# Reshaping a minibinder against a Nif11 domain protein

A surface that mixes oily side chains with charges and exposed backbone poses a hard chemical problem. A binder must cover the nonpolar patches while offering a partner to each polar group it takes out of water. Our target, a Nif11 domain-containing protein from Halieaceae, presents such a site, with phenylalanines and leucines among acidic residues and arginines. Every structure and binding effect described here, however reasonable it looks, is a computed prediction and not a measurement.

The target sequence: MVNTLLREIELRLDALFAQLAEGFDAPPAQRLRLEGLLEAAALLGIATQAELEAVLTERYCAAFSCSPAEDFGAQWQRLFPFPQIPAMQRRAPVVPSTSDDL

The starting minibinder, 84 residues long: MRVILDEKNLIIEIEFDSEEEFELAVRFLTARKRQLKGRASFDFIADENKRTVYIFSLDGDFYMIENLFYQIAELIYRLRLYSQ

In silico complex, binder last:
Amino acid sequence: MVNTLLREIELRLDALFAQLAEGFDAPPAQRLRLEGLLEAAALLGIATQAELEAVLTERYCAAFSCSPAEDFGAQWQRLFPFPQIPAMQRRAPVVPSTSDDL
Amino acid sequence: MRVILDEKNLIIEIEFDSEEEFELAVRFLTARKRQLKGRASFDFIADENKRTVYIFSLDGDFYMIENLFYQIAELIYRLRLYSQ
Repeated sequence: MVNTLLREIELRLDALFAQLAEGFDAPPAQRLRLEGLLEAAALLGIATQAELEAVLTERYCAAFSCSPAEDFGAQWQRLFPFPQIPAMQRRAPVVPSTSDDL
Repeated sequence: MRVILDEKNLIIEIEFDSEEEFELAVRFLTARKRQLKGRASFDFIADENKRTVYIFSLDGDFYMIENLFYQIAELIYRLRLYSQ
């Protein structure tokens, strides 16, 4: 059986990087859950830290045509998940406040 | 770090406490511009002598450059956490 956790990590990395490349915001919950899956994979011995870094590098390079080390320097592993990009083509919808005024 | 949020002029000025933090912020802003392939709604100027970046909006949306500031603050927090 293909390891479901590693497969899910790759899918979520691709989704995150695609959103960032399109200029959409990557919600903090999405980034934190992905970080949690990476930590779980390492804690459970499903992948070594080096293997997880290689997966991250591969998916980043596939999306952005360079390595995370080239963009963020030698300490890039400590900076994951990558900072979210604001939603530049759209804002979060402003929910109109319906208040019962005076 | 010292920050000036100038919403009227659509500029955020950030002075960093160290060269390492300044370099990380410049790397981040450079990477974000490259990843957006010319669609970026911001640009920036870096002054190495003052360890300062100036982030400005290209489309009149202050929220976008404010979010960049929060992302830089998150990066610096992580850098400080793991540098000890």

The binder meets the site mainly through two helices. Helix 1 lies against target F64, D71 and F72, while helix 2 reaches target R31, E35 and L79. Residues belong to the binder unless marked as the target's. Each mutant is made from, and compared with, the baseline, meaning the best design so far.

## A40I/R78W

Loop residue A40 has no steady contact with the target, while R78 in helix 2 forms a salt bridge with target E35 and rests on target L79. The mutant scores below the baseline and is dropped. It has no reliable modelled pose, but tryptophan cannot replace the charge pair, a plausible cost.

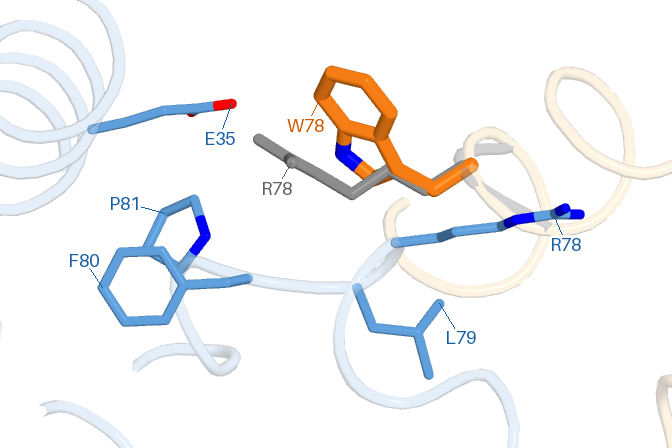
R78W overlaid on the earlier pose near target E35 and L79, with the old side chain gray, the new one orange and target residues blue. Each close-up shows one of several predicted models, with close polar atoms joined by dashes; the text counts only contacts that most of the models share.

## R32M/S41L

In helix 1, R32 only grazes target L20, and loop residue S41 makes no lasting contact. This pair also scores below the baseline. Its placement is uncertain, so contacts cannot tell us which change matters.

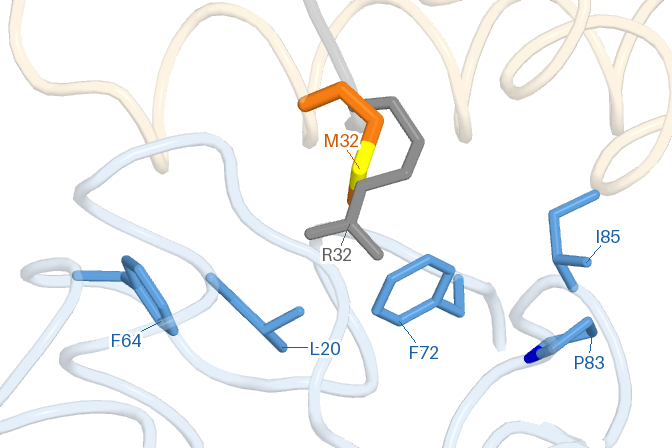
R32M with target L20, F64 and F72.

## Q35R/L58I/S83L

Q35 in helix 1 hydrogen-bonds to target Y60 and lies against target F64. Loop residue L58 has no steady contact, and S83 in helix 2 brushes target R78. Together the changes score far below the baseline. No dependable pose emerges, though arginine may be too long to reproduce the glutamine's hydrogen bond.

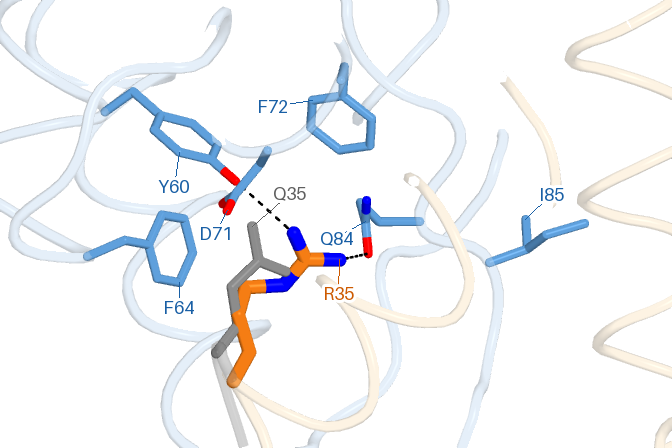
Q35R with target Y60, F64 and D71.

## R32Y/R34G/L79F

R34 in helix 1 pairs with target D71, hydrogen-bonds to the backbone of target F64 and touches target C66. R32 grazes target L20, and binder L79 in helix 2 has no stable partner. The result scores below the baseline and cannot be placed with confidence. Glycine has no side chain to do R34's work and tends to loosen helices, so either effect could contribute.

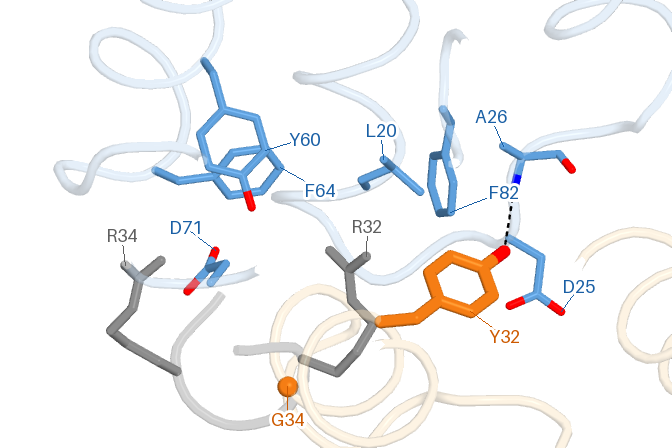
R32Y and R34G with target L20, F64 and D71.

## A31L/R34K/L75A

A31 in helix 1 sits against target D71 and F72, near R34's salt bridge and backbone bond. L75 in helix 2 covers target L79 and P83. This mutant scores far below the baseline. Without a trustworthy pose, crowding at 31, shorter reach at 34 and lost nonpolar surface at 75 all remain possible causes.

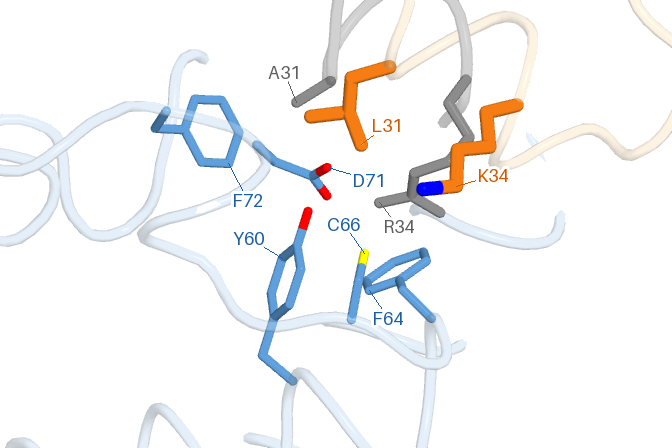
A31L and R34K with target F64, D71 and F72.

## I11Y/Q35R/Y82F

I11 in strand 2 makes no steady contact, Q35 meets target Y60 and F64, and Y82 in helix 2 leans on target R78. The combination scores far below the baseline, which is still the starting design. The pose is again unresolved. Both mutants carrying Q35R fare badly, casting suspicion on that change without isolating it.

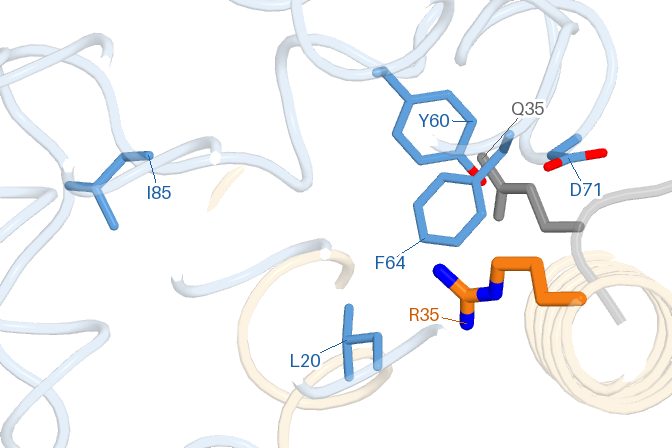
Q35R with target L20, Y60 and F64.

## L36A/I65L

L36 in helix 1 lightly touches target L20, A21 and G23, while I65 in helix 2 has no steady contact. The mutant scores far above the baseline and takes its place.

Neither new side chain gains a contact, but the binder shifts. F28 and L75 now meet target P81, and N67 hydrogen-bonds to target D25, although R78 loses its salt bridge to target E35. A smaller residue at 36 may let the binder settle differently, or L65 may adjust its internal packing. A change can thus matter through contacts made elsewhere.

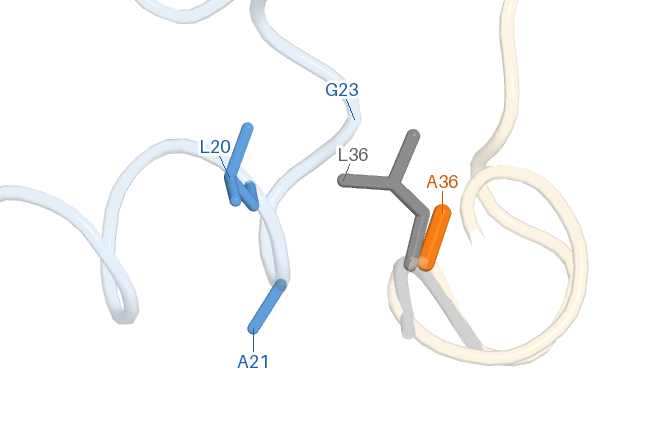
L36A near target L20, A21 and G23, with the old binder overlaid on the new pose.

## A31T/L68Y/L75W

A31 rests on target D71 and F72. In helix 2, L68 brushes target D25, and L75 lies against target F80 and P81. These changes score far below the new baseline.

T31 adds a hydrogen bond to the backbone of target D71, Y68 presses on target D25, and W75 reaches target F72, L79 and F82. However, the pose shifts, R34 loses its backbone bond, and F28 leaves target P81. The larger side chains may win their contacts by displacing more useful ones.

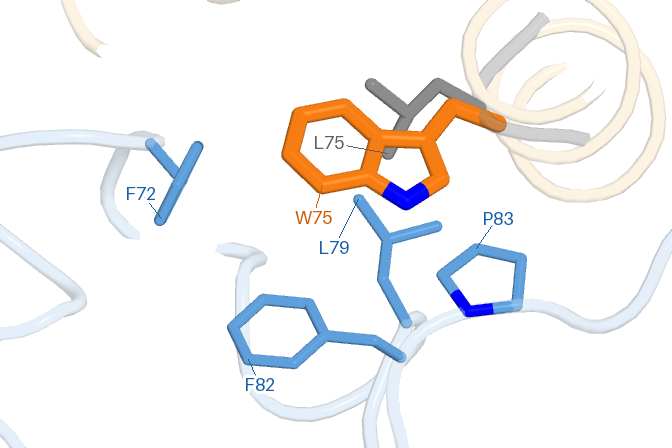
L75W near target F72, L79 and F82, with the old binder overlaid on the new pose.

## A36L/K50S/M64Y

A36 skims target L20, A21 and G23, loop residue K50 has no steady partner, and M64 in helix 2 rests on target D25. The mutant scores far below the baseline.

The restored leucine makes only glancing contacts, and Y64 gives up target D25 to graze target G23. As the binder shifts, F28 and L75 both lose target P81. This fits the idea that a small residue at 36 permits that packing, though M64Y could share the blame.

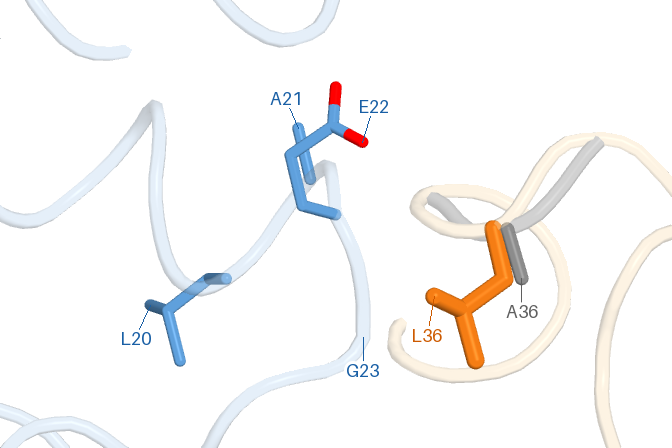
A36L near target L20, A21, E22 and G23, with the old binder overlaid on the new pose.

## A31G/R32D/S41N

In the baseline, R32 lies on target L20 and hydrogen-bonds to the backbone of target F24. A31 contacts target D71 and F72, and S41 grazes target G23. This trio scores below the baseline.

The binder adopts a different pose, in which G31 and N41 hardly reach the target and D32 sits near target D25. Repulsion between those carboxylates and thinner packing at 31 are both likely costs.

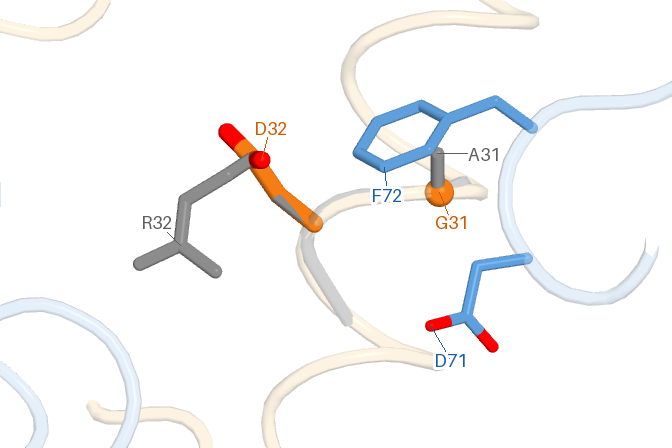
R32D and A31G with target D71 and F72, the old binder overlaid on the new pose.

## R27K/A31L

R27 and A31, a turn apart in helix 1, both lie against target D71 and F72. Changing them gives a mutant that scores below the baseline.

L31 keeps both partners, but K27 only skims them. R34 packs less closely against target D71, and N67 loses its bond to target D25. Leucine may crowd this patch, or lysine may cover it less well than arginine's flat guanidinium group.

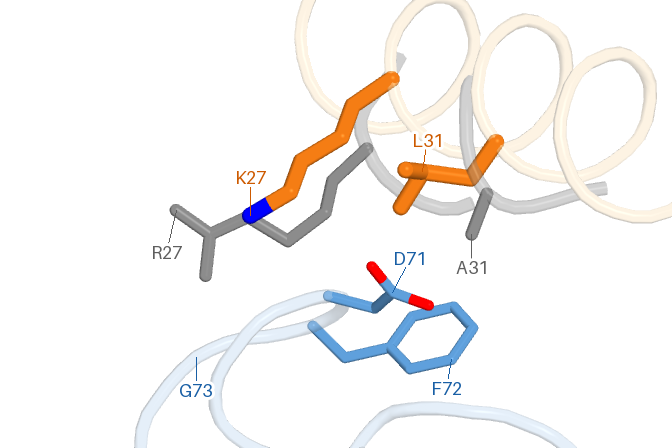
R27K and A31L with target D71, F72 and G73.

## R34K/R80K

R34 holds target D71 through packing and a salt bridge, and also bonds to the backbone of target F64. R80 in helix 2 has no steady contact. Although both changes preserve charge, the mutant scores far below the baseline.

K34 retains the salt bridge but not the backbone bond, and F28 loses target P81. Arginine can donate hydrogen bonds across a broader span than lysine, so charge alone is probably insufficient here. An effect of R80K cannot be excluded.

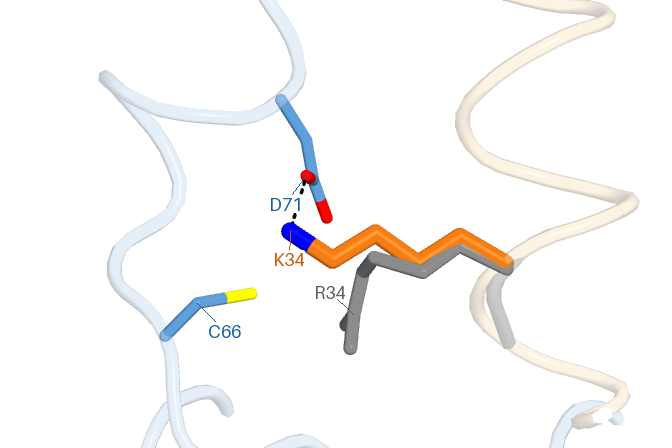
R34K near target C66 and D71, with the old binder overlaid on the new pose.

## R32I/L79W/Y82E

R32 engages target L20 and the backbone of target F24. Binder L79 touches the target's own L79, and Y82 covers target R78 and L79. The mutant scores below the baseline.

I32 touches target F24, but its side chain cannot hydrogen-bond. W79 adds target Q75, while L75 loses target P81. E82 keeps only target R78 and forms no salt bridge with it. The lost bond and nonpolar packing may outweigh what tryptophan adds.

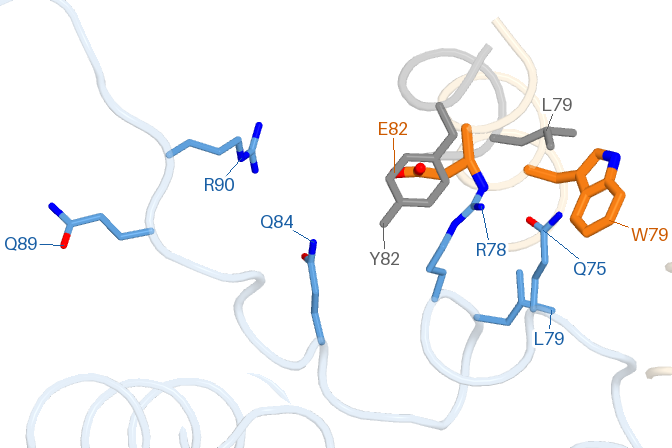
Y82E and L79W with target Q75, R78 and L79.

## Q71N/L81R

Both positions lie in helix 2, where Q71 hydrogen-bonds to target D25 and L81 has no steady contact. The pair scores below the baseline.

N71 keeps that bond and adds another to the backbone of target A26. S41 gains a backbone bond with target G23, L68 settles on target D25, and N67 switches from that aspartate's side chain to its backbone. These mostly favorable-looking contacts do not explain the outcome.

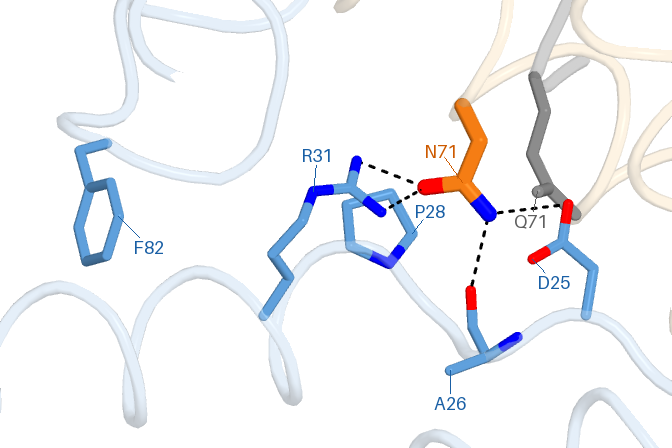
Q71N with target D25, A26 and R31.

## S41L/M64N/Y82L

S41 grazes target G23, M64 rests on target D25, and Y82 covers target R78 and L79. This mutant scores above the baseline, and all three changes carry forward.

L41 lies against target G23 and F24, N64 hydrogen-bonds to both the side chain and backbone of target D25, and L82 keeps the tyrosine's partners. R32 also gains a bond to the backbone of target L20. An amide plausibly suits the aspartate better than methionine does, but no single change can claim the gain. S41L also appeared in an unsuccessful mutant, so its value may depend on context.

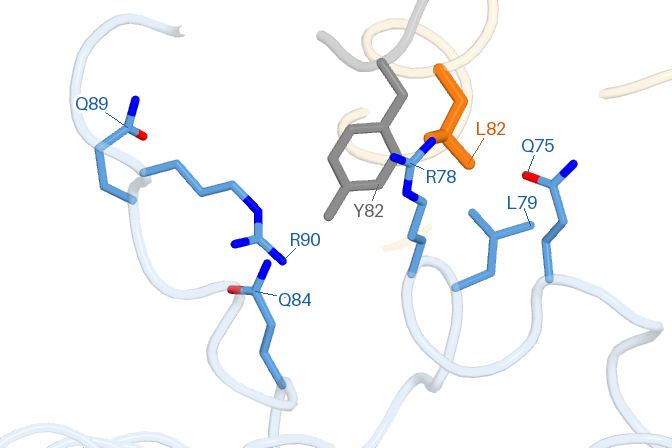
Y82L with target Q75, R78 and L79.

## Q35Y/Y63F

Q35 still bonds to target Y60 and touches target F64, while Y63 in helix 2 brushes target P27. Against the updated baseline, the mutant scores far below. No reliable pose is available. Like arginine, tyrosine may be too bulky for position 35, although Y63F is not tested separately.

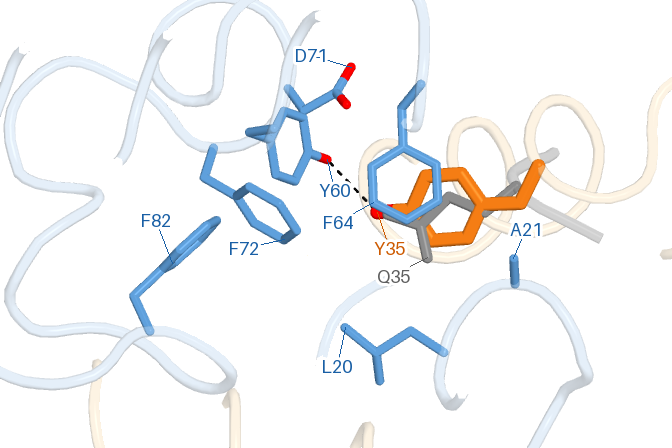
Q35Y with target Y60, F64 and F72.

## N64G/L82Y

N64 hydrogen-bonds to target D25, and L82 sits against target R78 and L79. The mutant scores below the baseline and is set aside.

G64 has no steady contact, and Y82 touches only target R78. Elsewhere, F28 leaves target F82, R32 loses its bond to target L20, and R39 loses a salt bridge with target E22. Removing the amide is a likely cause, though the returning tyrosine may contribute.

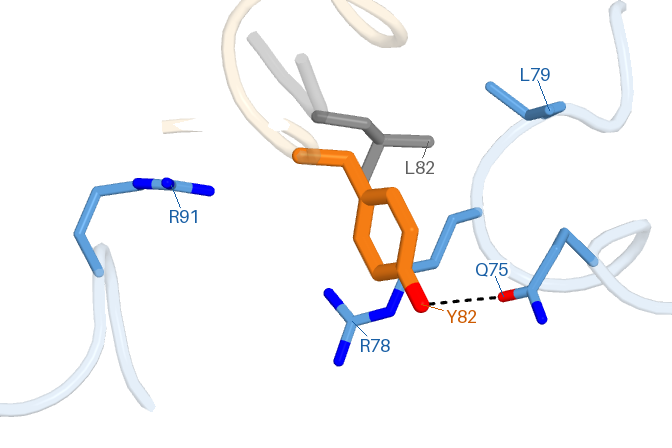
L82Y with target Q75, R78 and L79.

## The resulting design: L36A/S41L/M64N/I65L/Y82L

The best design overall combines L36A/I65L with S41L/M64N/Y82L. It scores far above the starting design, and its interface is predicted with confidence.

Its sequence: MRVILDEKNLIIEIEFDSEEEFELAVRFLTARKRQAKGRALFDFIADENKRTVYIFSLDGDFYNLENLFYQIAELIYRLRLLSQ

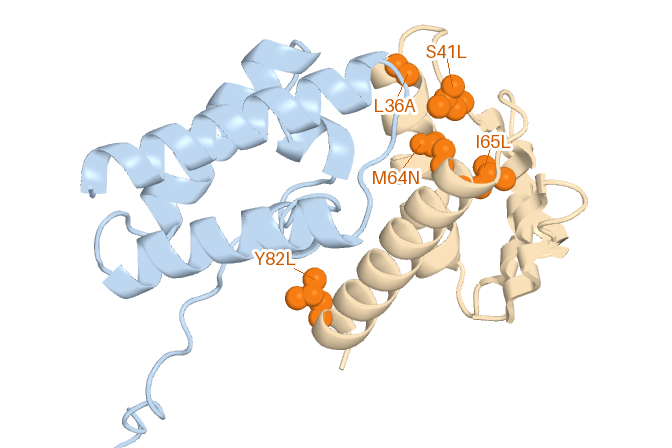
The final complex, with the target pale blue, the binder pale orange and side chains that differ from the start as orange spheres.

## What this target wants from a binder

Along helix 1, the predictions favor alanine at 31 and 36 among polar side chains of suitable reach. R34 links target D71 to the backbone of target F64, Q35 bonds to target Y60, and R27 and R32 combine packing with bonds to the target's backbone. R32 and loop residue R39 also pair with target D25 and E22, respectively.

At the loop around target D25, the favored design offers amides, N64 and N67, with L41 covering target G23 and F24. Nonpolar L24, F28, L75, L79 and L82 cover the patch formed by target L79, P81 and F82. Nearby, E74 pairs with target R31, and R78 again pairs with target E35.

Because every mutant combines changes, these preferences remain inferences. The predictions lean against added bulk at 31, 35, 36 or 75, against stripping the side chain from 31, 34 or 64, and against an acidic residue at 32. They favor preserving bonds to the target's backbone and packing around target P81 over simply conserving charge or adding contacts.